The target was a bacterial lactoylglutathione lyase.

Target sequence: MQFLHTMIRVTDLKQSIEFYTKVLGMKVLDHSENSEYRYTLVFVGYEEGETTIELTYNWDTDNYDMGNAFGHLALGVQDIYAACDNIKALGGNVTREAGPVKGGTTHIAFITDPDGYQIELIQLSK

Starting binder sequence: QPPRISDLSEETLELIAENLKENVRALRRKLRKKPGSKRLKRLIRRSESQIAWLEDVLAYRRRARQ

Here is the predicted structure of the unmutated complex.
């Protein structure tokens, strides 16, 4: 088995594409539209063959009920303090500043995407 | 408001096209290592079709601004 993607619903496709590409350094790897079911898909990721995020825009839908079940996505970063500084400089929302996890030494941060999906940043070794 | 890919800004369409071109270059490097891969060939053809379509949209939009 291979983990291909996770899907999130977005209210502003342009804003989401810009966030994942310009702020998080991902690339658009694929897109499609379905006029019958009225949605647009954009797949973002770091490299073809690695796991992607499917950005799903349902046409004419400008809000979603997040509910209480979604946790977060996680991204490994080379320099978590530089990443958070860059994200803030580009207008991103850092909801938990970079620092050691409670009860451990791993450095983490939390950010949100344009729709409020939580993203954990985890400092990679080296 | 029906946000199709073609309704995105020229800047965003250019970003998508450049990302797909970078991906095609990476896929062609993989294909050189596996030259019989039907999967890699299909992925390249799909991305090249998407690039061509985006470039047609951009050319139309640029002419419409004249």
């Amino acid at each position: 088995m291979q983990f291909l993607h996770t899907m999130i619903r977005v209210t502003d496709l342009k804003q989401s594409i810009e966030f994942y590409t310009k702020v998080l350094g991902m690339k658009v790897l694929d897109h499609s539209e379905n006029s019958e079911y009225r949605y647009t898909l954009v797949f973002v990721g770091y490299e073809e063959g690695e796991t992607t995020i499917e950005l799903t825009y349902n046409w004419d839908t400008d809000n979603y009920d997040m509910g209480n079940a979604f946790g977060h996505l996680a991204l490994g970063v080379q320099d978590i303090y530089a990443a958070c500084d860059n994200i803030k400089a580009l207008g991103g929302n850092v909801t938990r500043e970079a620092g050691p996890v409670k009860g451990g030494t791993t450095h983490i941060a939390f950010i949100t995407d344009p729709d409020g999906y939580q993203i954990e940043l985890i400092q990679l070794s080296k | 408001q029906p946000p199709r890919i073609s309704d995105l800004s020229e800047e965003t369409l250019e970003l998508i096209a450049e990302n797909l071109k970078e991906n095609v270059r990476a896929l062609r490097r993989k294909l050189r290592k596996k030259p019989g891969s039907k999967r890699l060939k299909r992925l390249i053809r799909r991305s090249e079709s998407q690039i061509a379509w985006l470039e047609d949209v951009l050319a139309y939009r640029r002419r419409a601004r004249q």

All structures here were computed models of the target with its binder, and all binding outcomes were predicted from them, not measured.

The first mutant, L15A with I16L, was predicted to diminish binding greatly. In the binder's first helix, L15 had rested against target T21 and I16 against target V28. After the swaps, the binder could not be placed reliably. Shrinking one hydrophobic side chain and reshaping its neighbor may have unseated the helix. The starting design remained the baseline.

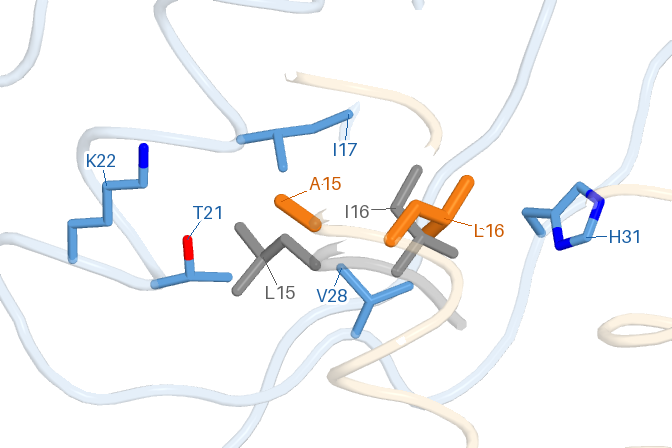
L15A and I16L, with old side chains in gray, new ones in orange, and target I17, T21 and V28 among the residues in blue. In every panel, a dashed line is a polar contact in that particular model; a bond that most other predictions lack is treated as absent in the text.

With R4K and N19L, predicted affinity increased. Loop residue R4 had touched target E33 and W59, whereas K4 found no lasting partner. In the first helix, L19 kept the contact with target V28 but gave up asparagine's hydrogen bond to that residue's backbone and its contact with target K27. New hydrogen bonds, from binder D7 to target Y57 and D60 and from binder N23 to target E48, may have compensated. This mutant became the baseline.

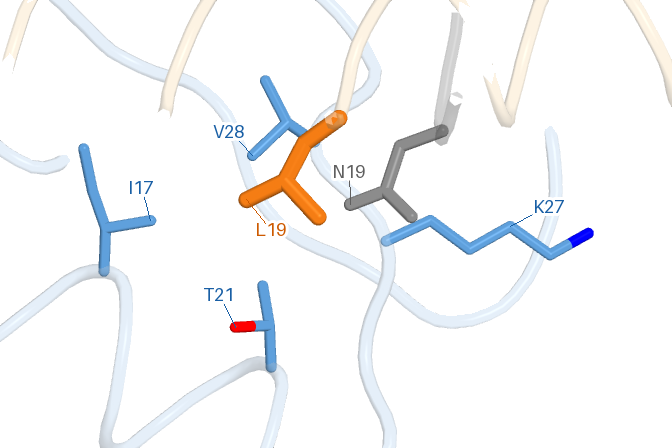
N19L beside target I17, T21, K27 and V28.

L43Y and L54Y, both in the second helix, had a strongly negative predicted effect. The tyrosines met the same target residues as the leucines, E48 and H31 respectively. However, binder I16 lost target H31 and V42, and binder D7 lost its hydrogen bond to target D60, suggesting that the bulkier rings disturbed the fit elsewhere.

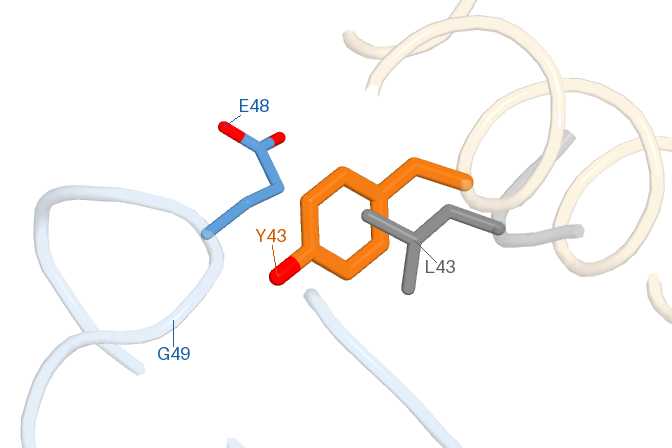
L43Y near target E48 and G49.

Pairing L19N with W53F made predicted binding much weaker. N19 lay against target V28 without bonding to its backbone. In the second helix, W53 had covered target H31 and E33, while the smaller F53 only grazed H31. Binder D7 also lost its hydrogen bond to target Y57. Neither swap could be blamed alone.

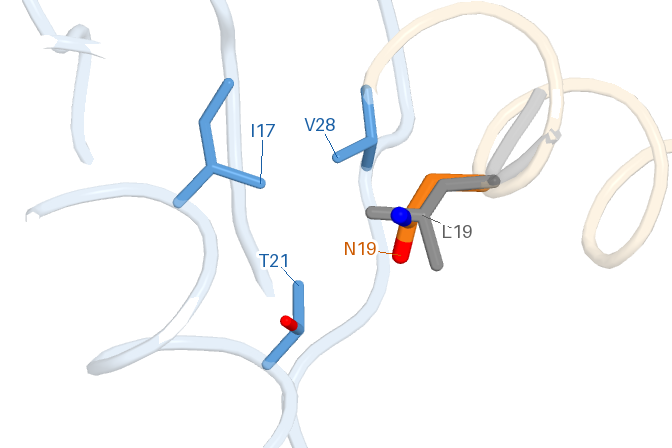
L19N with target I17, T21 and V28.

L19H with N23R was predicted to be neutral. H19 retained target V28 and added T21. A helical turn along, R23 replaced a hydrogen bond to target E48 with a salt bridge and bonded to the backbone of target L29. Binder K30 meanwhile lost its own bridge to target E48, so gains and losses may have canceled. The baseline stood.

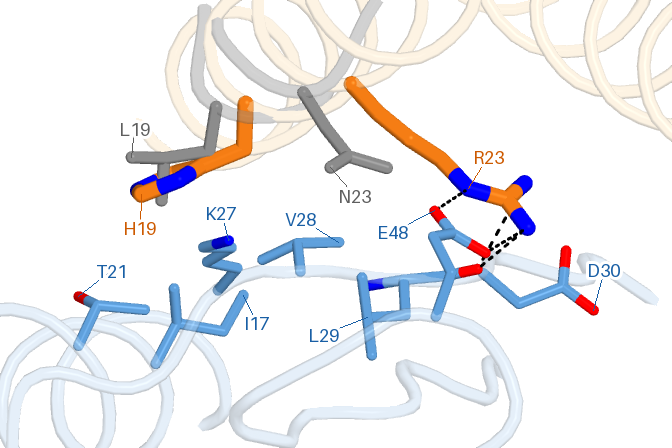
L19H and N23R among target T21, V28, L29 and E48.

Predicted affinity decreased sharply with S6R and L20Y. Loop residue S6 had hydrogen-bonded to target E33, and L20 in the first helix had leaned on target V28. Both replacements were much larger and may have crowded the interface, but the model gave no dependable arrangement to inspect.

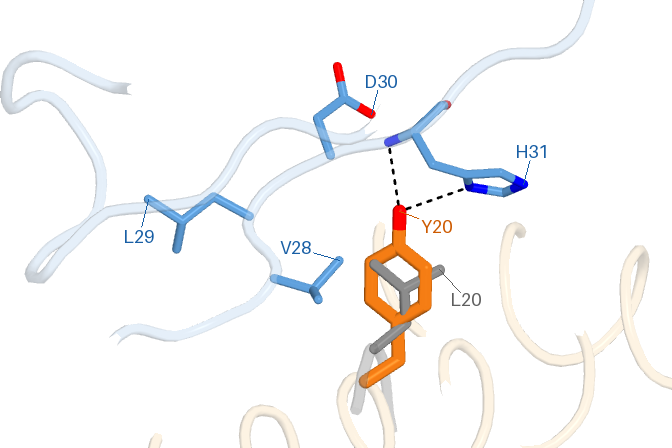
L20Y alongside target V28, L29, D30 and H31.

D7V and K30N left predicted binding about the same. In the loop, valine preserved the contact with target W59, dropping both the hydrogen bonds to target Y57 and D60 and a negative charge near D60. In the first helix, N30 gave up salt bridges to target E47 and E48 but removed a positive charge near target K27. Relieved repulsion may have offset lost attraction. Neither swap was kept.

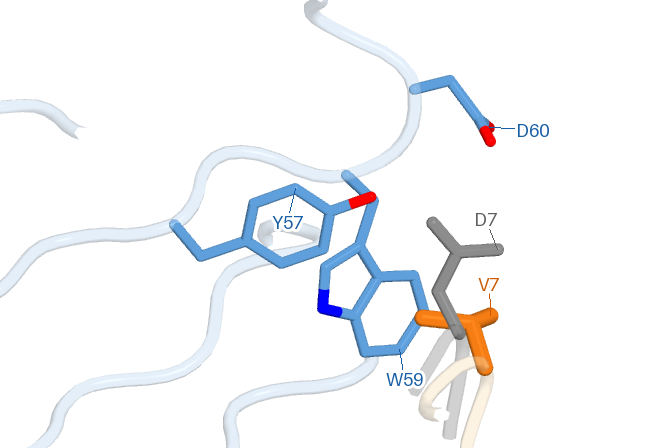
D7V next to target Y57, W59 and D60.

The mutant carrying N23R and W53F was predicted to be deleterious. R23 reached target L29 and formed a salt bridge with target E48, but binder L27 and K30 both lost that glutamate. F53 held target E33 and let go of H31. Arginine may have displaced existing contacts more than it supplemented them.

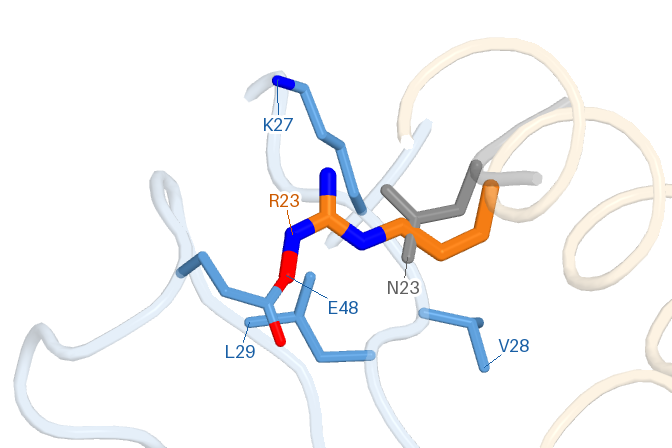
N23R with target K27, V28, L29 and E48.

P3K together with W53F was predicted to boost binding. Neither proline nor lysine at loop position 3 engaged the target consistently, and F53 touched target H31 and E33 as tryptophan had, so these contacts did not explain the gain. Elsewhere, binder L20 reached target D30 and binder R46 bonded to the backbone of target H31, though binder D7 and N23 each gave up hydrogen bonding to an acidic target residue. Both swaps joined the baseline.

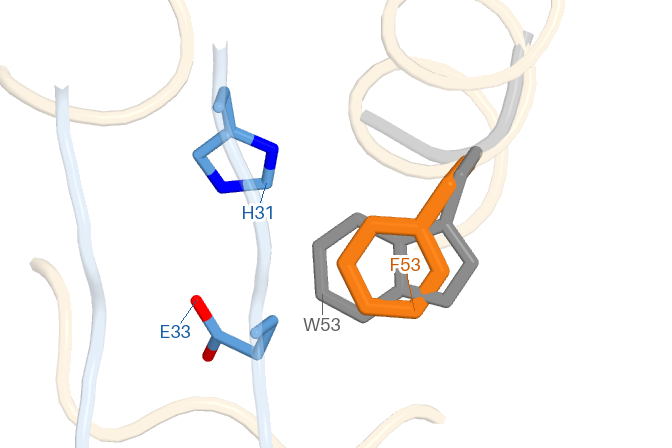
W53F beside target H31 and E33.

For L15W with L19F, predicted binding was far weaker. L15 had sat against target I17 and E18, and L19 against target V28. No trustworthy complex emerged with the aromatic replacements, perhaps because this face of the first helix lacked room for both rings.

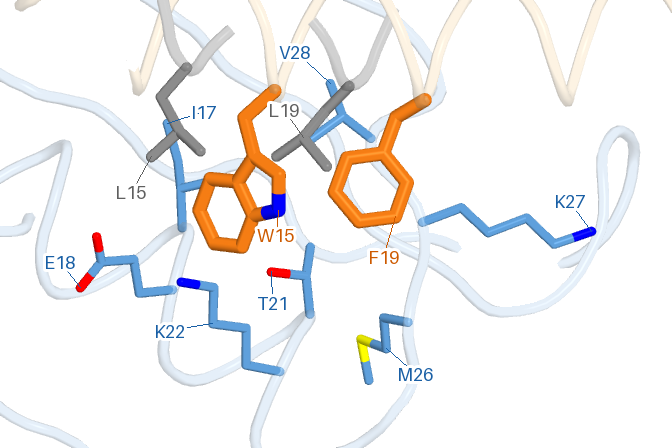
L15W and L19F near target I17, E18, T21 and V28.

N23A and R39N were predicted to be highly deleterious. N23 had only skimmed the target, and A23 did likewise. In the second helix, R39 had lain against target E48, whereas the shorter, uncharged N39 had no regular partner. Removing a positive side chain beside that glutamate was a plausible cost, though it was not tested alone.

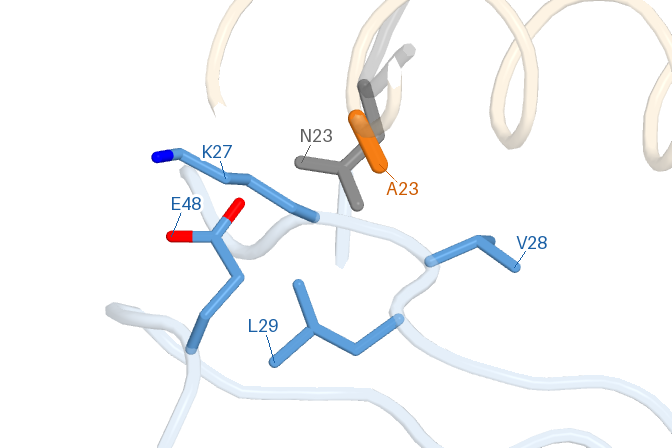
N23A among target K27, V28, L29 and E48.

The predicted effect of K30R with F53G was negative. K30 had formed salt bridges with target E47 and E48, but R30 retained only E47. Glycine removed the ring that had met target H31 and E33, and may also have loosened the second helix. New hydrogen bonds from binder Q50 to target D30 and H31 apparently did not compensate.

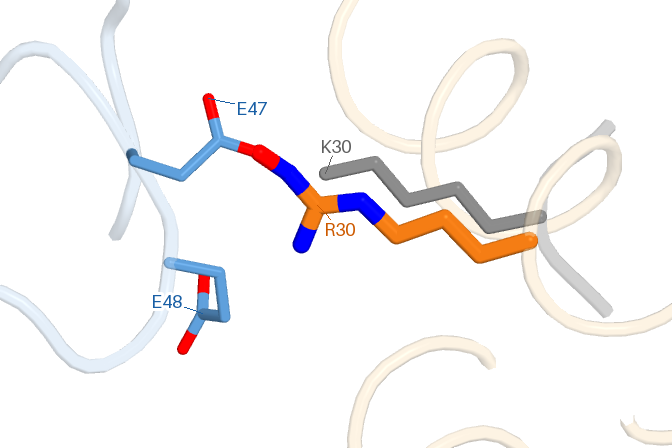
K30R next to target E47 and E48.

With I16V and L20H, predicted affinity decreased steeply. I16 had nestled among target I17, H31 and V42, while L20 had met target V28 and D30. The mutant's placement was too uncertain to assign contacts. A shorter side chain and a more polar one probably eroded this hydrophobic patch.

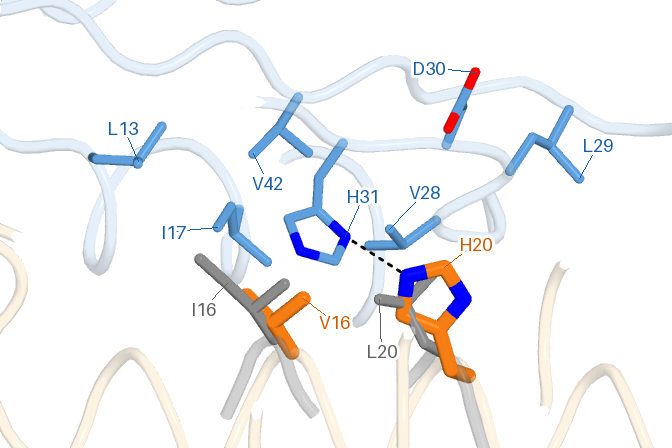
I16V and L20H with target I17, V28, D30, H31 and V42.

S6A plus N23Y was predicted to diminish binding substantially. Alanine lacked the hydroxyl that had bonded to target E33 and merely brushed target Y57. Y23 pressed against target L29 and E48 more fully than asparagine had, but binder R39 lost target E48 and binder L20 lost target D30. Those losses may have outweighed the ring's added contact.

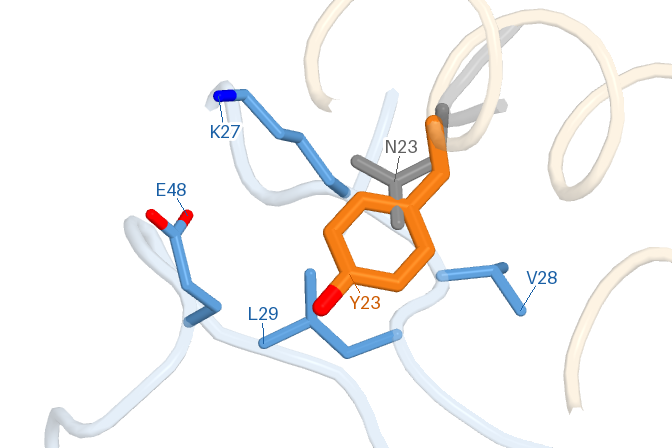
N23Y alongside target K27, V28, L29 and E48.

S9D with L19N made predicted binding stronger. Loop residue S9 had lacked a stable partner, whereas D9 formed a salt bridge with target K14. N19 kept target V28, added K27 and hydrogen-bonded to the V28 backbone, which leucine's side chain could not do. The binder also shifted: its K3 made backbone hydrogen bonds to target T40 and W59, while its S6 and D7 released target E33, Y57 and W59. Since L19N had fared poorly alongside W53F earlier, its value seemed to depend on context. This mutant became the baseline.

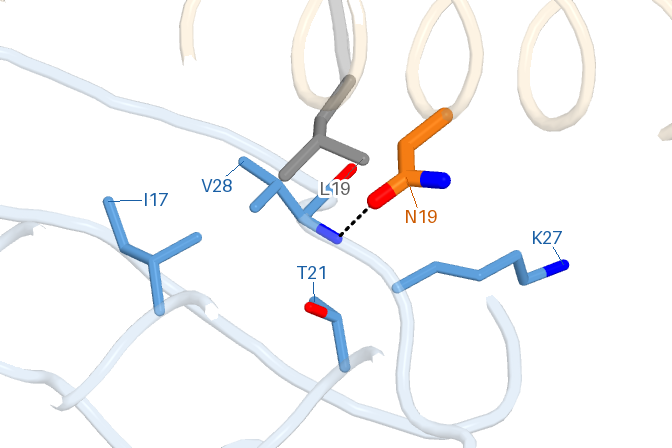
L19N beside target I17, T21, K27 and V28.

K4H and N23R had a large negative predicted effect. In the shifted baseline, K4 had rested on target E33 and W59, but H4 held neither. R23 kept target L29 and added a salt bridge to target E48. The binder moved again, recovering its earlier S6 and D7 contacts while losing the K3 backbone bonds, which may have mattered more. The baseline was unchanged.

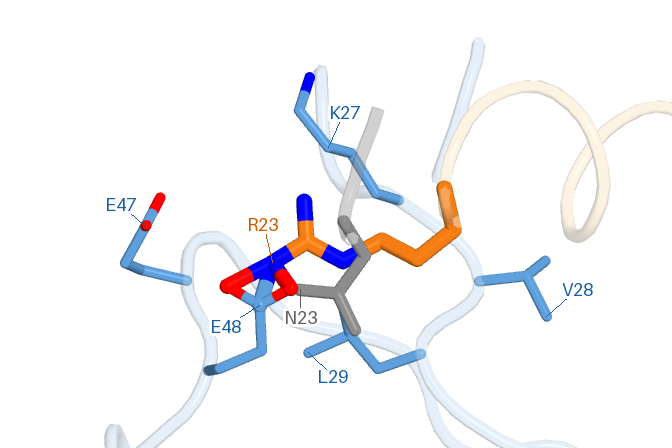
N23R near target V28, L29, E47 and E48.

The best design overall was the S9D and L19N mutant. It differed from the start by P3K, R4K, S9D and W53F, with position 19 back to asparagine. Its predicted binding was far stronger than the start's, and its interface was modeled with confidence.

Final binder sequence: QPKKISDLDEETLELIAENLKENVRALRRKLRKKPGSKRLKRLIRRSESQIAFLEDVLAYRRRARQ

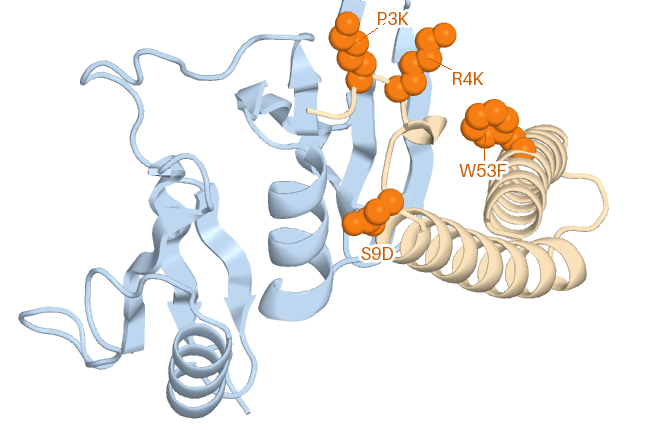
The whole final complex, with the target in pale blue, the binder in pale orange and side chains that differ from the start as orange spheres.

The predictions favored a binder whose opening loop made backbone hydrogen bonds through K3 and I5 to target T40, W59 and E33, with lysine at position 4 against target E33 and W59 and an acid at position 9 facing target K14. Along the first helix, they favored medium-sized aliphatic side chains at L15, I16 and L20, over target T21, V28 and L29, and an amide at position 19 when it could reach the backbone of target V28. Positive side chains at binder K30, R39 and R46 complemented target E47, E48 and D30, while binder E11 paired with target K22 and binder Q50 hydrogen-bonded to target D30 and H31.

Because swaps came in pairs, the warnings applied to combinations. The predictions disfavored mutants that put aromatic rings in place of interface leucines, trimmed binder L15 or I16, or removed the charge at binder R39. Arginine or tyrosine at binder position 23 added local contacts, yet no mutant carrying either increased predicted affinity.